# Mutating a nanobody against a bacterial DUF4398 domain-containing protein

Target sequence: MAMKKIILFLALFGFSLNTLADEVTHQLGNSGYAIREAMQAGAPRKSPASYFKALNLQNQAKKAFSNENLEMAIQVSKEAEAEAKLALKKSL

Starting nanobody, numbered sequentially along the chain: QVQLQESGGGLVQAGGSLRLSCAVSGITLSNYVMYWYRQAPGKQRELVAIIASGIPPYYADSAKGRFTISRDNTKNTVYLQMDNLKPEDTAVYYCNAELRAGSYWGQGTQVTVSS

Predicted starting complex, target first:
């Protein structure tokens, strides 16, 4: 009885951590895609200020993820995505 | 709390050199994007150079081959080395730090290049 409850608790706790880490991975994919779209539109030349800010935010988000600061990784990655979309808009 | 202070401007003859400094307090530089801008009288402010950790620097076409951006993380200071200066480089030069959602500017330093 006690052993089964301990295994179930660990499984639920482990699932919650994996779900948040999966959310970070998905969000980093979204921000990475937005940066690639901006690059393909010529943002490094047409809107360098926004493009370089997006690159820096993406690097900070990846660093936060590697340090297991998962909430910060999501937040900063969303900021990177928004900045990349701004760089794209300025490049069209 | 964040403060940026430019220095190193002045009067120089065409062909000469100047090194601008931007001393930063209130943050650790190595994690942020630092920019140099300039504004000549009657003109819009223009981007000159960008430095960010782990990313090659950016230079505007007007600066390529003549200007070099660098930083010293132990002094929390960004530099703009300006060589082969031309009268059209005459402007107030500003440093800028982008802090995620925030933006901070120095007061500017005057560069005057005589012909």
């Amino acid at each position: 009885m006690a052993m089964k409850k301990i295994i179930l608790f660990l499984a639920l706790f482990g699932f919650s951590l994996n779900t948040l880490a999966d959310e970070v991975t998905h969000q980093l994919g979204n921000s990475g895609y937005a940066i690639r779209e901006a690059m393909q539109a010529g943002a490094p030349r047409k809107s360098p200020a926004s493009y370089f800010k997006a690159l820096n935010l993406q690097n900070q988000a990846k660093k936060a993820f590697s340090n297991e600061n998962l909430e910060m990784a999501i937040q900063v990655s969303k900021e990177a995505e928004a900045e990349a979309k701004l760089a794209l808009k300025k490049s069209l | 709390q964040v403060q940026l202070q430019e220095s190193g401007g002045g009067l120089v003859q065409a062909g000469g050199s100047l090194r601008l400094s931007c001393a930063v307090s209130g943050i650790t530089l190595s994690n942020y994007v630092m920019y140099w801008y300039r504004q000549a009288p009657g003109k819009q402010r223009e981007l000159v150079a960008i430095i960010a950790s782990g990313i090659p620097p950016y230079y505007a076409d007007s600066a390529k081959g003549r200007f070099t951006i660098s930083r010293d993380n132990t002094k929390n200071t960004v530099y703009l080395q300006m060589d082969n200066l031309k009268p059209e480089d005459t402007a107030v030069y500003y440093c800028n730090a982008e802090l995620r959602a925030g933006s901070y500017w120095g007061q500017g330093t005057q560069v005057t290049v005589s012909s």

All structures and outcomes here are computed, and none was tested by experiment.

## I50F and Y58D

In the nanobody's CDR2, Ile50 and Tyr58 both rested against the target's Pro48 and Phe52. Mutating them to Phe and Asp decreased predicted affinity sharply, and no reliable binding pose emerged. Crowding at position 50 or a charge against this nonpolar patch could have been responsible.

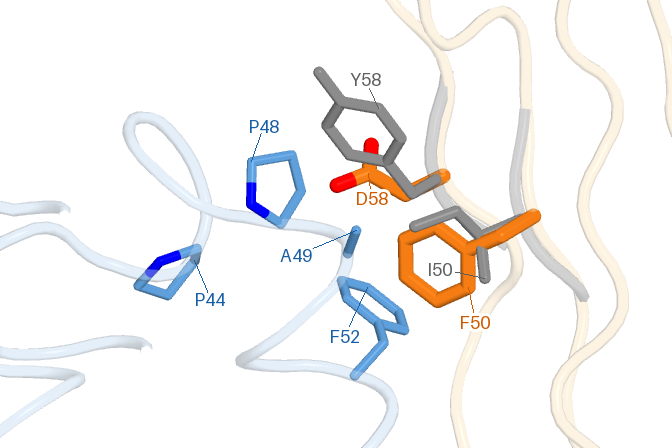
I50F and Y58D, superposed on the earlier pose near target Pro48 and Phe52, with old side chains gray, new ones orange and target residues blue. Only one of the repeated predictions is pictured each time, with dashes for its possible hydrogen bonds; the text goes by what most predictions agree on, which may be fewer bonds.

## Y58F and R100L

This mutant removed the hydroxyl from Tyr58 and replaced CDR3's Arg100, which lay on target Leu57 and Val76 and formed a salt bridge with Glu79. The pair was computed to be favorable, giving a new incumbent, or best design so far.

Phe58 kept the tyrosine's contacts. Leu100 packed against target Leu57 and Glu79 and made a backbone hydrogen bond to Lys53, while binder Asn31 gained one to target Asn56. Better nonpolar packing may have outweighed the lost salt bridge, but neither mutation was tested alone.

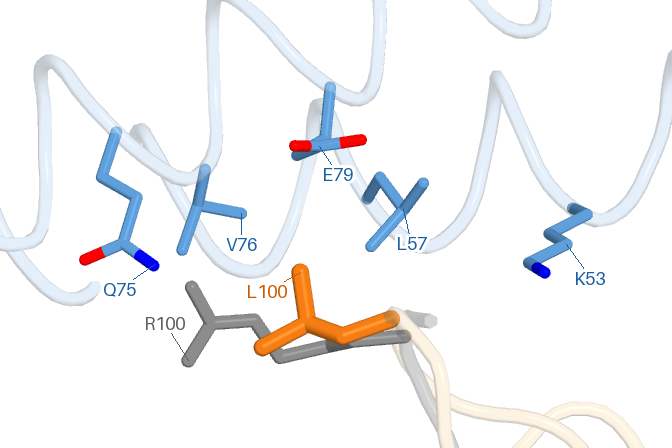
R100L beside target Lys53, Leu57, Val76 and Glu79.

## I50F and F58W

Binder Ile50 and Phe58, which shared the target's Pro48 and Phe52, were both enlarged. Predicted affinity decreased steeply, with no dependable pose. Both replacements were hydrophobic, so excess bulk was a plausible cause.

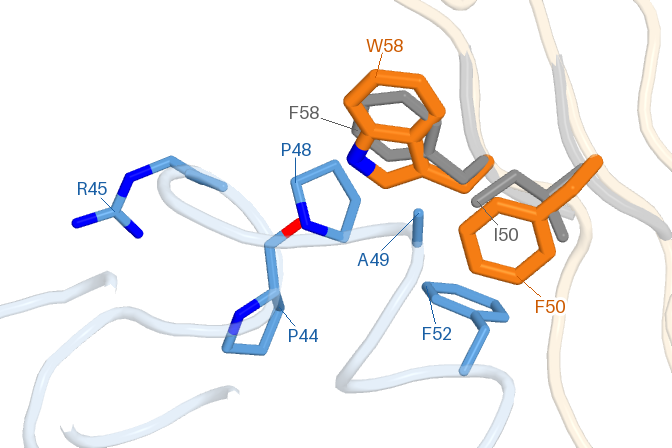
F58W and I50F, superposed on the earlier pose near target Pro48 and Phe52.

## S30D, I55V and G102S

Ile55 in CDR2 touched the target's Phe52, Leu55 and Asn56, whereas binder Ser30 and Gly102 had no persistent contact. The combination was computed to be strongly unfavorable. Val55 reached only Phe52, and Asp30 and Ser102 stayed clear of the target. Although binder Asn31 gained packing on target Gln60, the shortened side chain at 55 probably cost more.

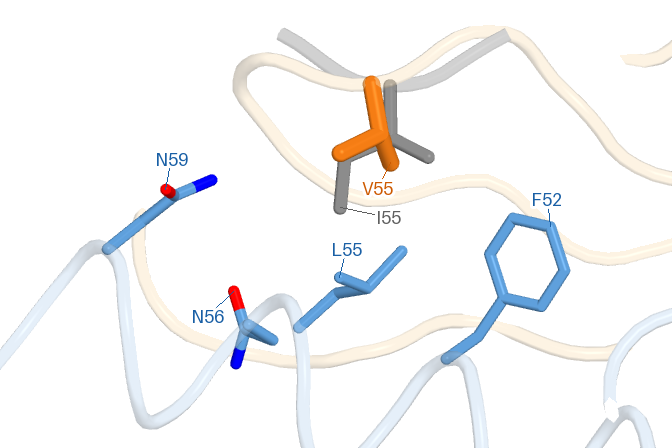
I55V beside target Phe52, Leu55 and Asn56.

## S30D

Ser30, a CDR1 residue without a lasting target contact, was next mutated alone. Predicted affinity was essentially unchanged, and the incumbent stayed. Aspartate likewise made no consistent contact, so it was an unlikely cause of the preceding loss.

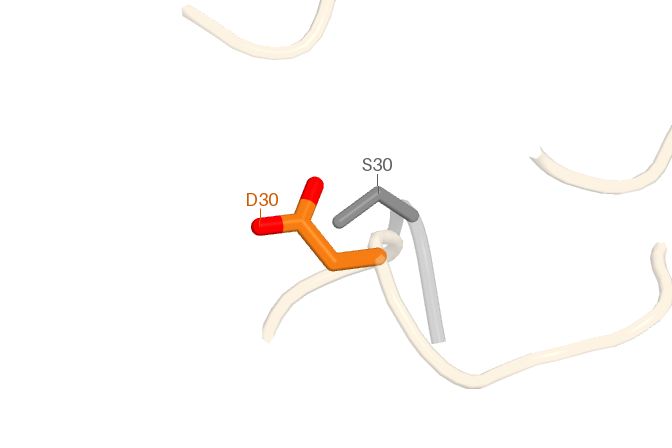
S30D, with no target residue close enough to be drawn.

## I55V

This mutation took one carbon from binder Ile55, which spanned target Phe52, Leu55 and Asn56. A large decrease in predicted affinity followed, and the model could not place the nanobody with confidence. I55V alone could therefore account for the triple mutant's loss, presumably because valine was too short to cover this helical surface.

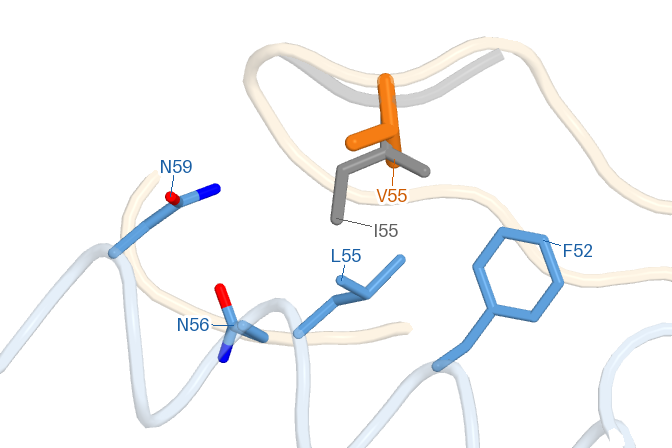
I55V near target Phe52, Leu55, Asn56 and Asn59.

## V33A, I55V and S103E

Here the shortening of Ile55 was joined by mutations at CDR1's Val33, which lay against target Asn56, and CDR3's Ser103, which had no regular partner. The set was computed to be highly unfavorable and gave no trustworthy pose. Since I55V had done as much alone, little could be learned about the other two.

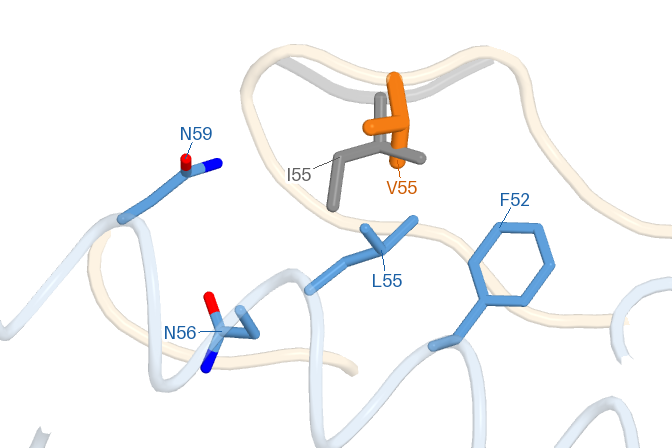
I55V, superposed on the earlier pose near target Phe52, Leu55 and Asn56.

## I50L, I55Y and E98Q

Both CDR2 isoleucines flanking target Phe52 were replaced, as was CDR3's Glu98, which formed a salt bridge with target Lys53. Predicted affinity decreased greatly, and the pose was uncertain. Altered shape around Phe52 and loss of the charge pair were both possible causes.

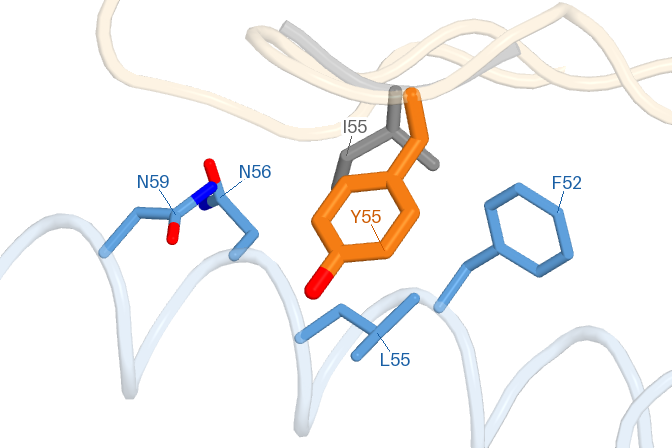
I55Y, superposed on the earlier pose near target Phe52, Leu55 and Asn56.

## S30D, V33A and G102S

Of these binder residues, only Val33 had a steady contact, with target Asn56. Predicted affinity increased, and this mutant became the incumbent.

Ala33 still packed on Asn56, and Asp30 grazed target Gln60 and Lys63, while Ser102 had no stable contact. Binder Asn31 gained a hydrogen bond to Lys63, and framework Leu47 reached target Ala49. The smaller residue at 33 may have let the nanobody settle closer, though its contribution was not isolated.

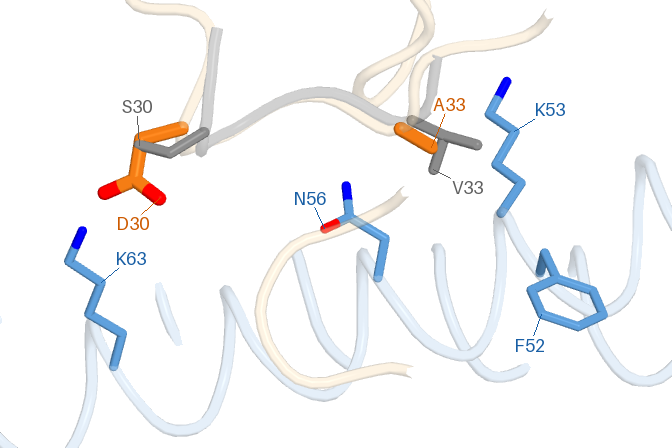
V33A and S30D with target Phe52, Lys53, Asn56 and Lys63.

## A33S and L100R

Binder Ala33 sat against target Asn56, and Leu100 lay on Leu57, Val76 and Glu79, its backbone bonded to Lys53. Adding a hydroxyl at 33 and restoring arginine at 100 was computed to be very unfavorable.

Ser33 hydrogen-bonded to Asn56, and Arg100 recovered the Glu79 salt bridge but lost the backbone bond. Packing of binder Ala52 on Asn56 and of Glu98 on Lys53 also disappeared. The new polar interactions apparently did not repay the loss of close fit.

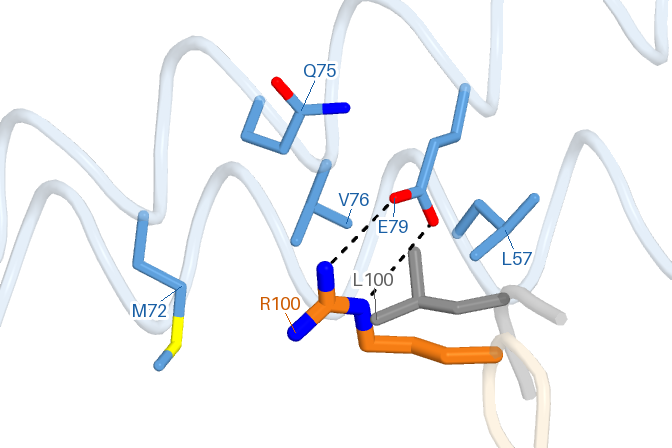
L100R beside target Leu57, Val76 and Glu79.

## F58L

Leucine replaced the binder's Phe58 ring, which covered target Pro48 and Phe52. Predicted affinity decreased markedly, and no convincing pose remained. Hydrophobicity alone seemed insufficient here, perhaps because a flat aromatic face suits the proline and phenylalanine rings.

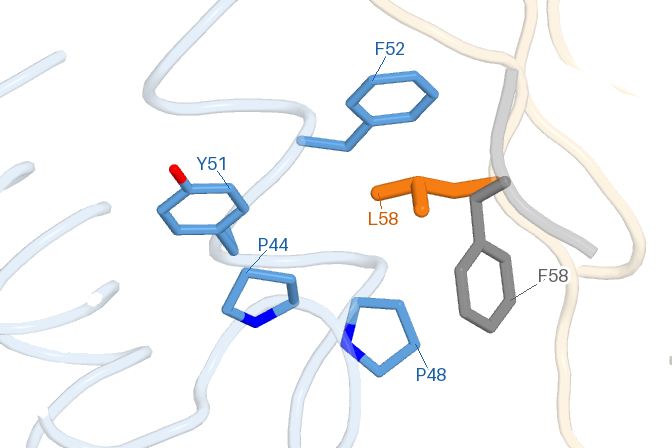
F58L near target Pro48, Tyr51 and Phe52.

## Y35N and I55L

Binder Tyr35 packed on target Ala49 and hydrogen-bonded to its backbone, while Ile55 now touched Phe52 and Leu55. These mutations were computed to be strongly unfavorable, leaving the pose unresolved. Asparagine probably lacked tyrosine's reach, and leucine's different branching may also have mattered.

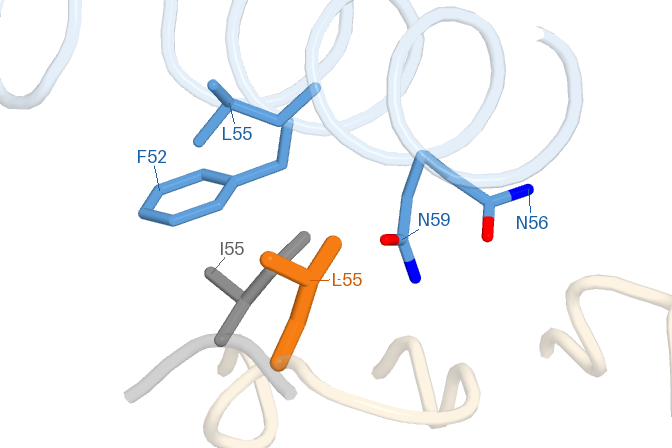
I55L near target Phe52, Leu55 and Asn56.

## A33G

This mutation removed the methyl group with which binder Ala33 met target Asn56. The decrease in predicted affinity was large.

Gly33 only brushed Asn56. Binder Asn31 gained a hydrogen bond to Gln60, but Tyr35 lost its bond to Ala49, Ile50 its packing on Pro48, and Glu98 its packing on Lys53. A cavity or a more flexible backbone may have loosened the wider interface.

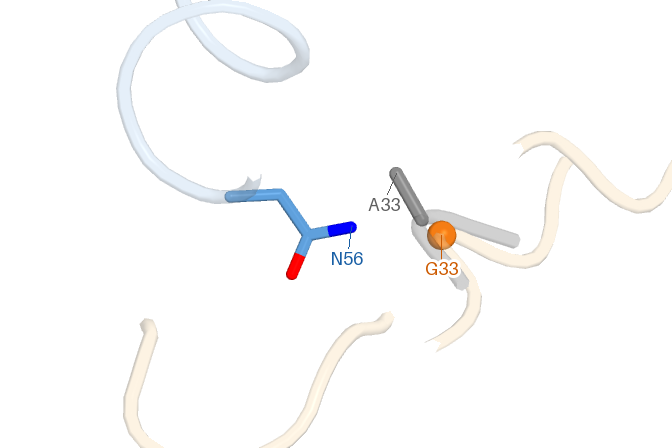
A33G beside target Asn56.

## Y32F, Y35F and A52L

In the binder, Tyr32 skimmed target Asn56, Ala52 packed against it, and Tyr35 bonded to the Ala49 backbone. With all three mutated, predicted affinity decreased.

Phe32 lightly touched Asn56 and Gln60, Phe35 shifted to target Phe52 and Lys53, and Leu52 met Phe52 and Leu55. Binder Ala33 and Glu98 gained backbone hydrogen bonds to Asn56, but Asn31 lost its bonds to Asn56 and Lys63, and Ile55 left Leu55. The missing hydroxyl at 35 or added bulk at 52 may have shifted the binder.

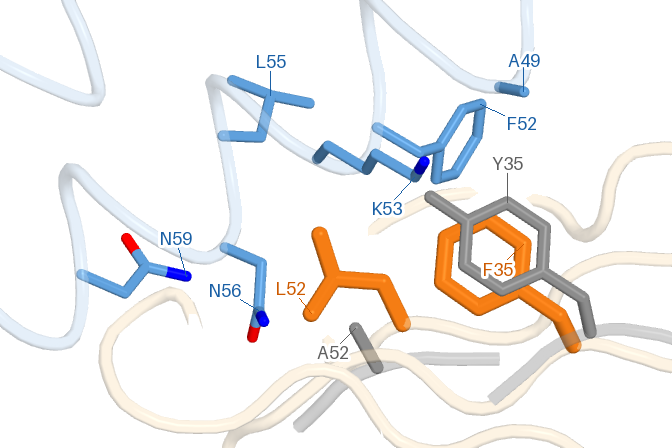
Y35F and A52L with target Ala49, Phe52, Lys53, Leu55 and Asn56.

## L29I

Leu29 in CDR1 made no sustained contact with the target. Its mutation to isoleucine was computed to be favorable and was carried into the incumbent. Ile29 made none either, so the contacts did not explain the gain, although an effect on loop shape was possible.

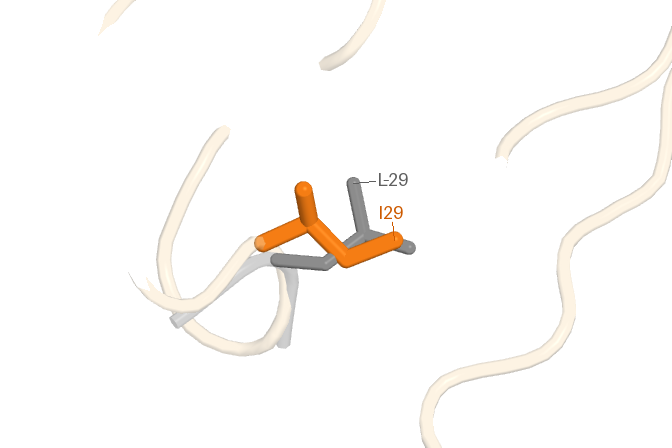
L29I, with no target residue near enough to be shown.

## D30F

Binder Asp30, only marginally in contact with target Gln60, became phenylalanine. This was computed to be unfavorable. Phe30 just grazed Lys63, and its neighbor Asn31 lost both the packing on Gln60 and the hydrogen bond to Lys63. Since serine and aspartate had fared alike, the ring's bulk was a likelier cause than the lost charge.

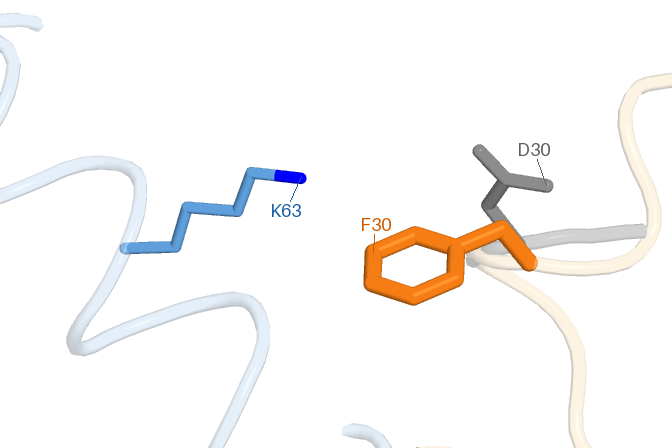
D30F beside target Lys63.

## Y35H, I50V and F58L

Smaller side chains replaced binder Tyr35, on target Ala49, and Ile50 and Phe58, on Pro48 and Phe52. Predicted affinity decreased drastically, without a credible pose. F58L had been enough for such a loss in an earlier incumbent, so the other mutations could not be judged.

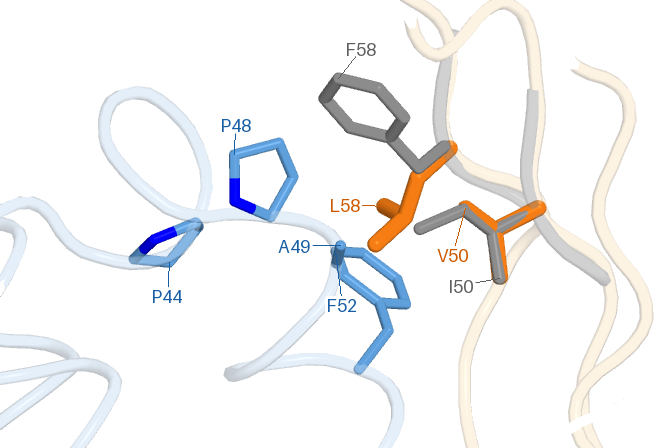
F58L and I50V, superposed on the earlier pose near target Pro48, Ala49 and Phe52.

## A52P

CDR2's Ala52, which rested on target Asn56, became proline. The mutation was computed to be about neutral and was not kept. Pro52 touched target Phe52 as well as Asn56, and binder Ser53 gained a backbone hydrogen bond to Asn56. These gains may have been offset by lost contacts of binder Asn31 with Lys63, Leu47 with Ala49, and Ile55 with Phe52.

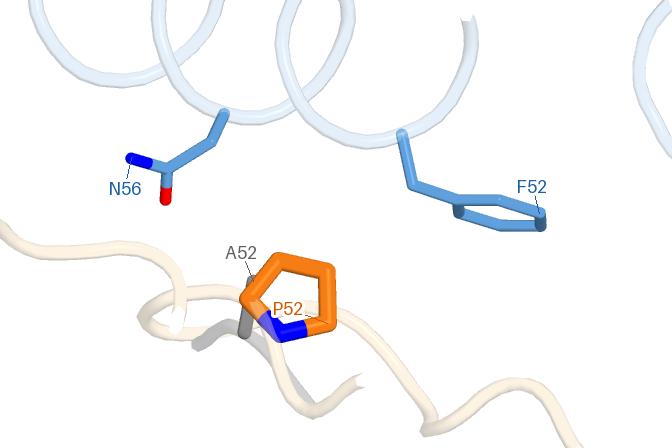
A52P beside target Phe52 and Asn56.

## The final design and the target's preferences

The best design carried L29I, S30D, V33A, Y58F, R100L and G102S. Its modelled interface was confident, and its predicted affinity was far above the starting nanobody's.

Final sequence: QVQLQESGGGLVQAGGSLRLSCAVSGITIDNYAMYWYRQAPGKQRELVAIIASGIPPFYADSAKGRFTISRDNTKNTVYLQMDNLKPEDTAVYYCNAELLASSYWGQGTQVTVSS

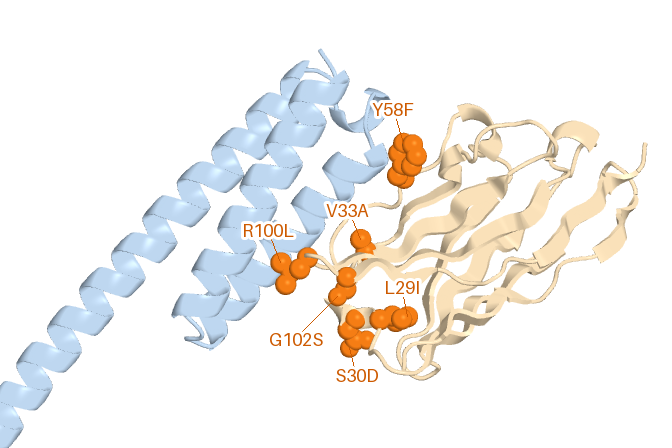
The final complex, with the target pale blue, the binder pale orange and side chains that differ from the start as orange spheres.

The predictions favored closely fitted nonpolar side chains around the target's Pro48, Phe52 and Leu55: isoleucine at binder position 55 and phenylalanine at 58, supported by Leu47 and Ile50. Against target Asn56 they favored small residues, with alanine at 33 and alanine or proline at 52. The best designs placed binder Leu100 over target Leu57, Val76 and Glu79, and Ile29 helped without a steady contact.

The polar anchors were binder Tyr35 to the Ala49 backbone, Glu98 to Lys53, and Asn31 to Asn56 and Lys63. None was mutated alone, and neither was Ile50, but every mutant altering 35, 50 or 98 lost predicted affinity. The clearest substitutions to avoid, according to the predictions, were valine at 55, leucine at 58, glycine at 33 and phenylalanine at 30.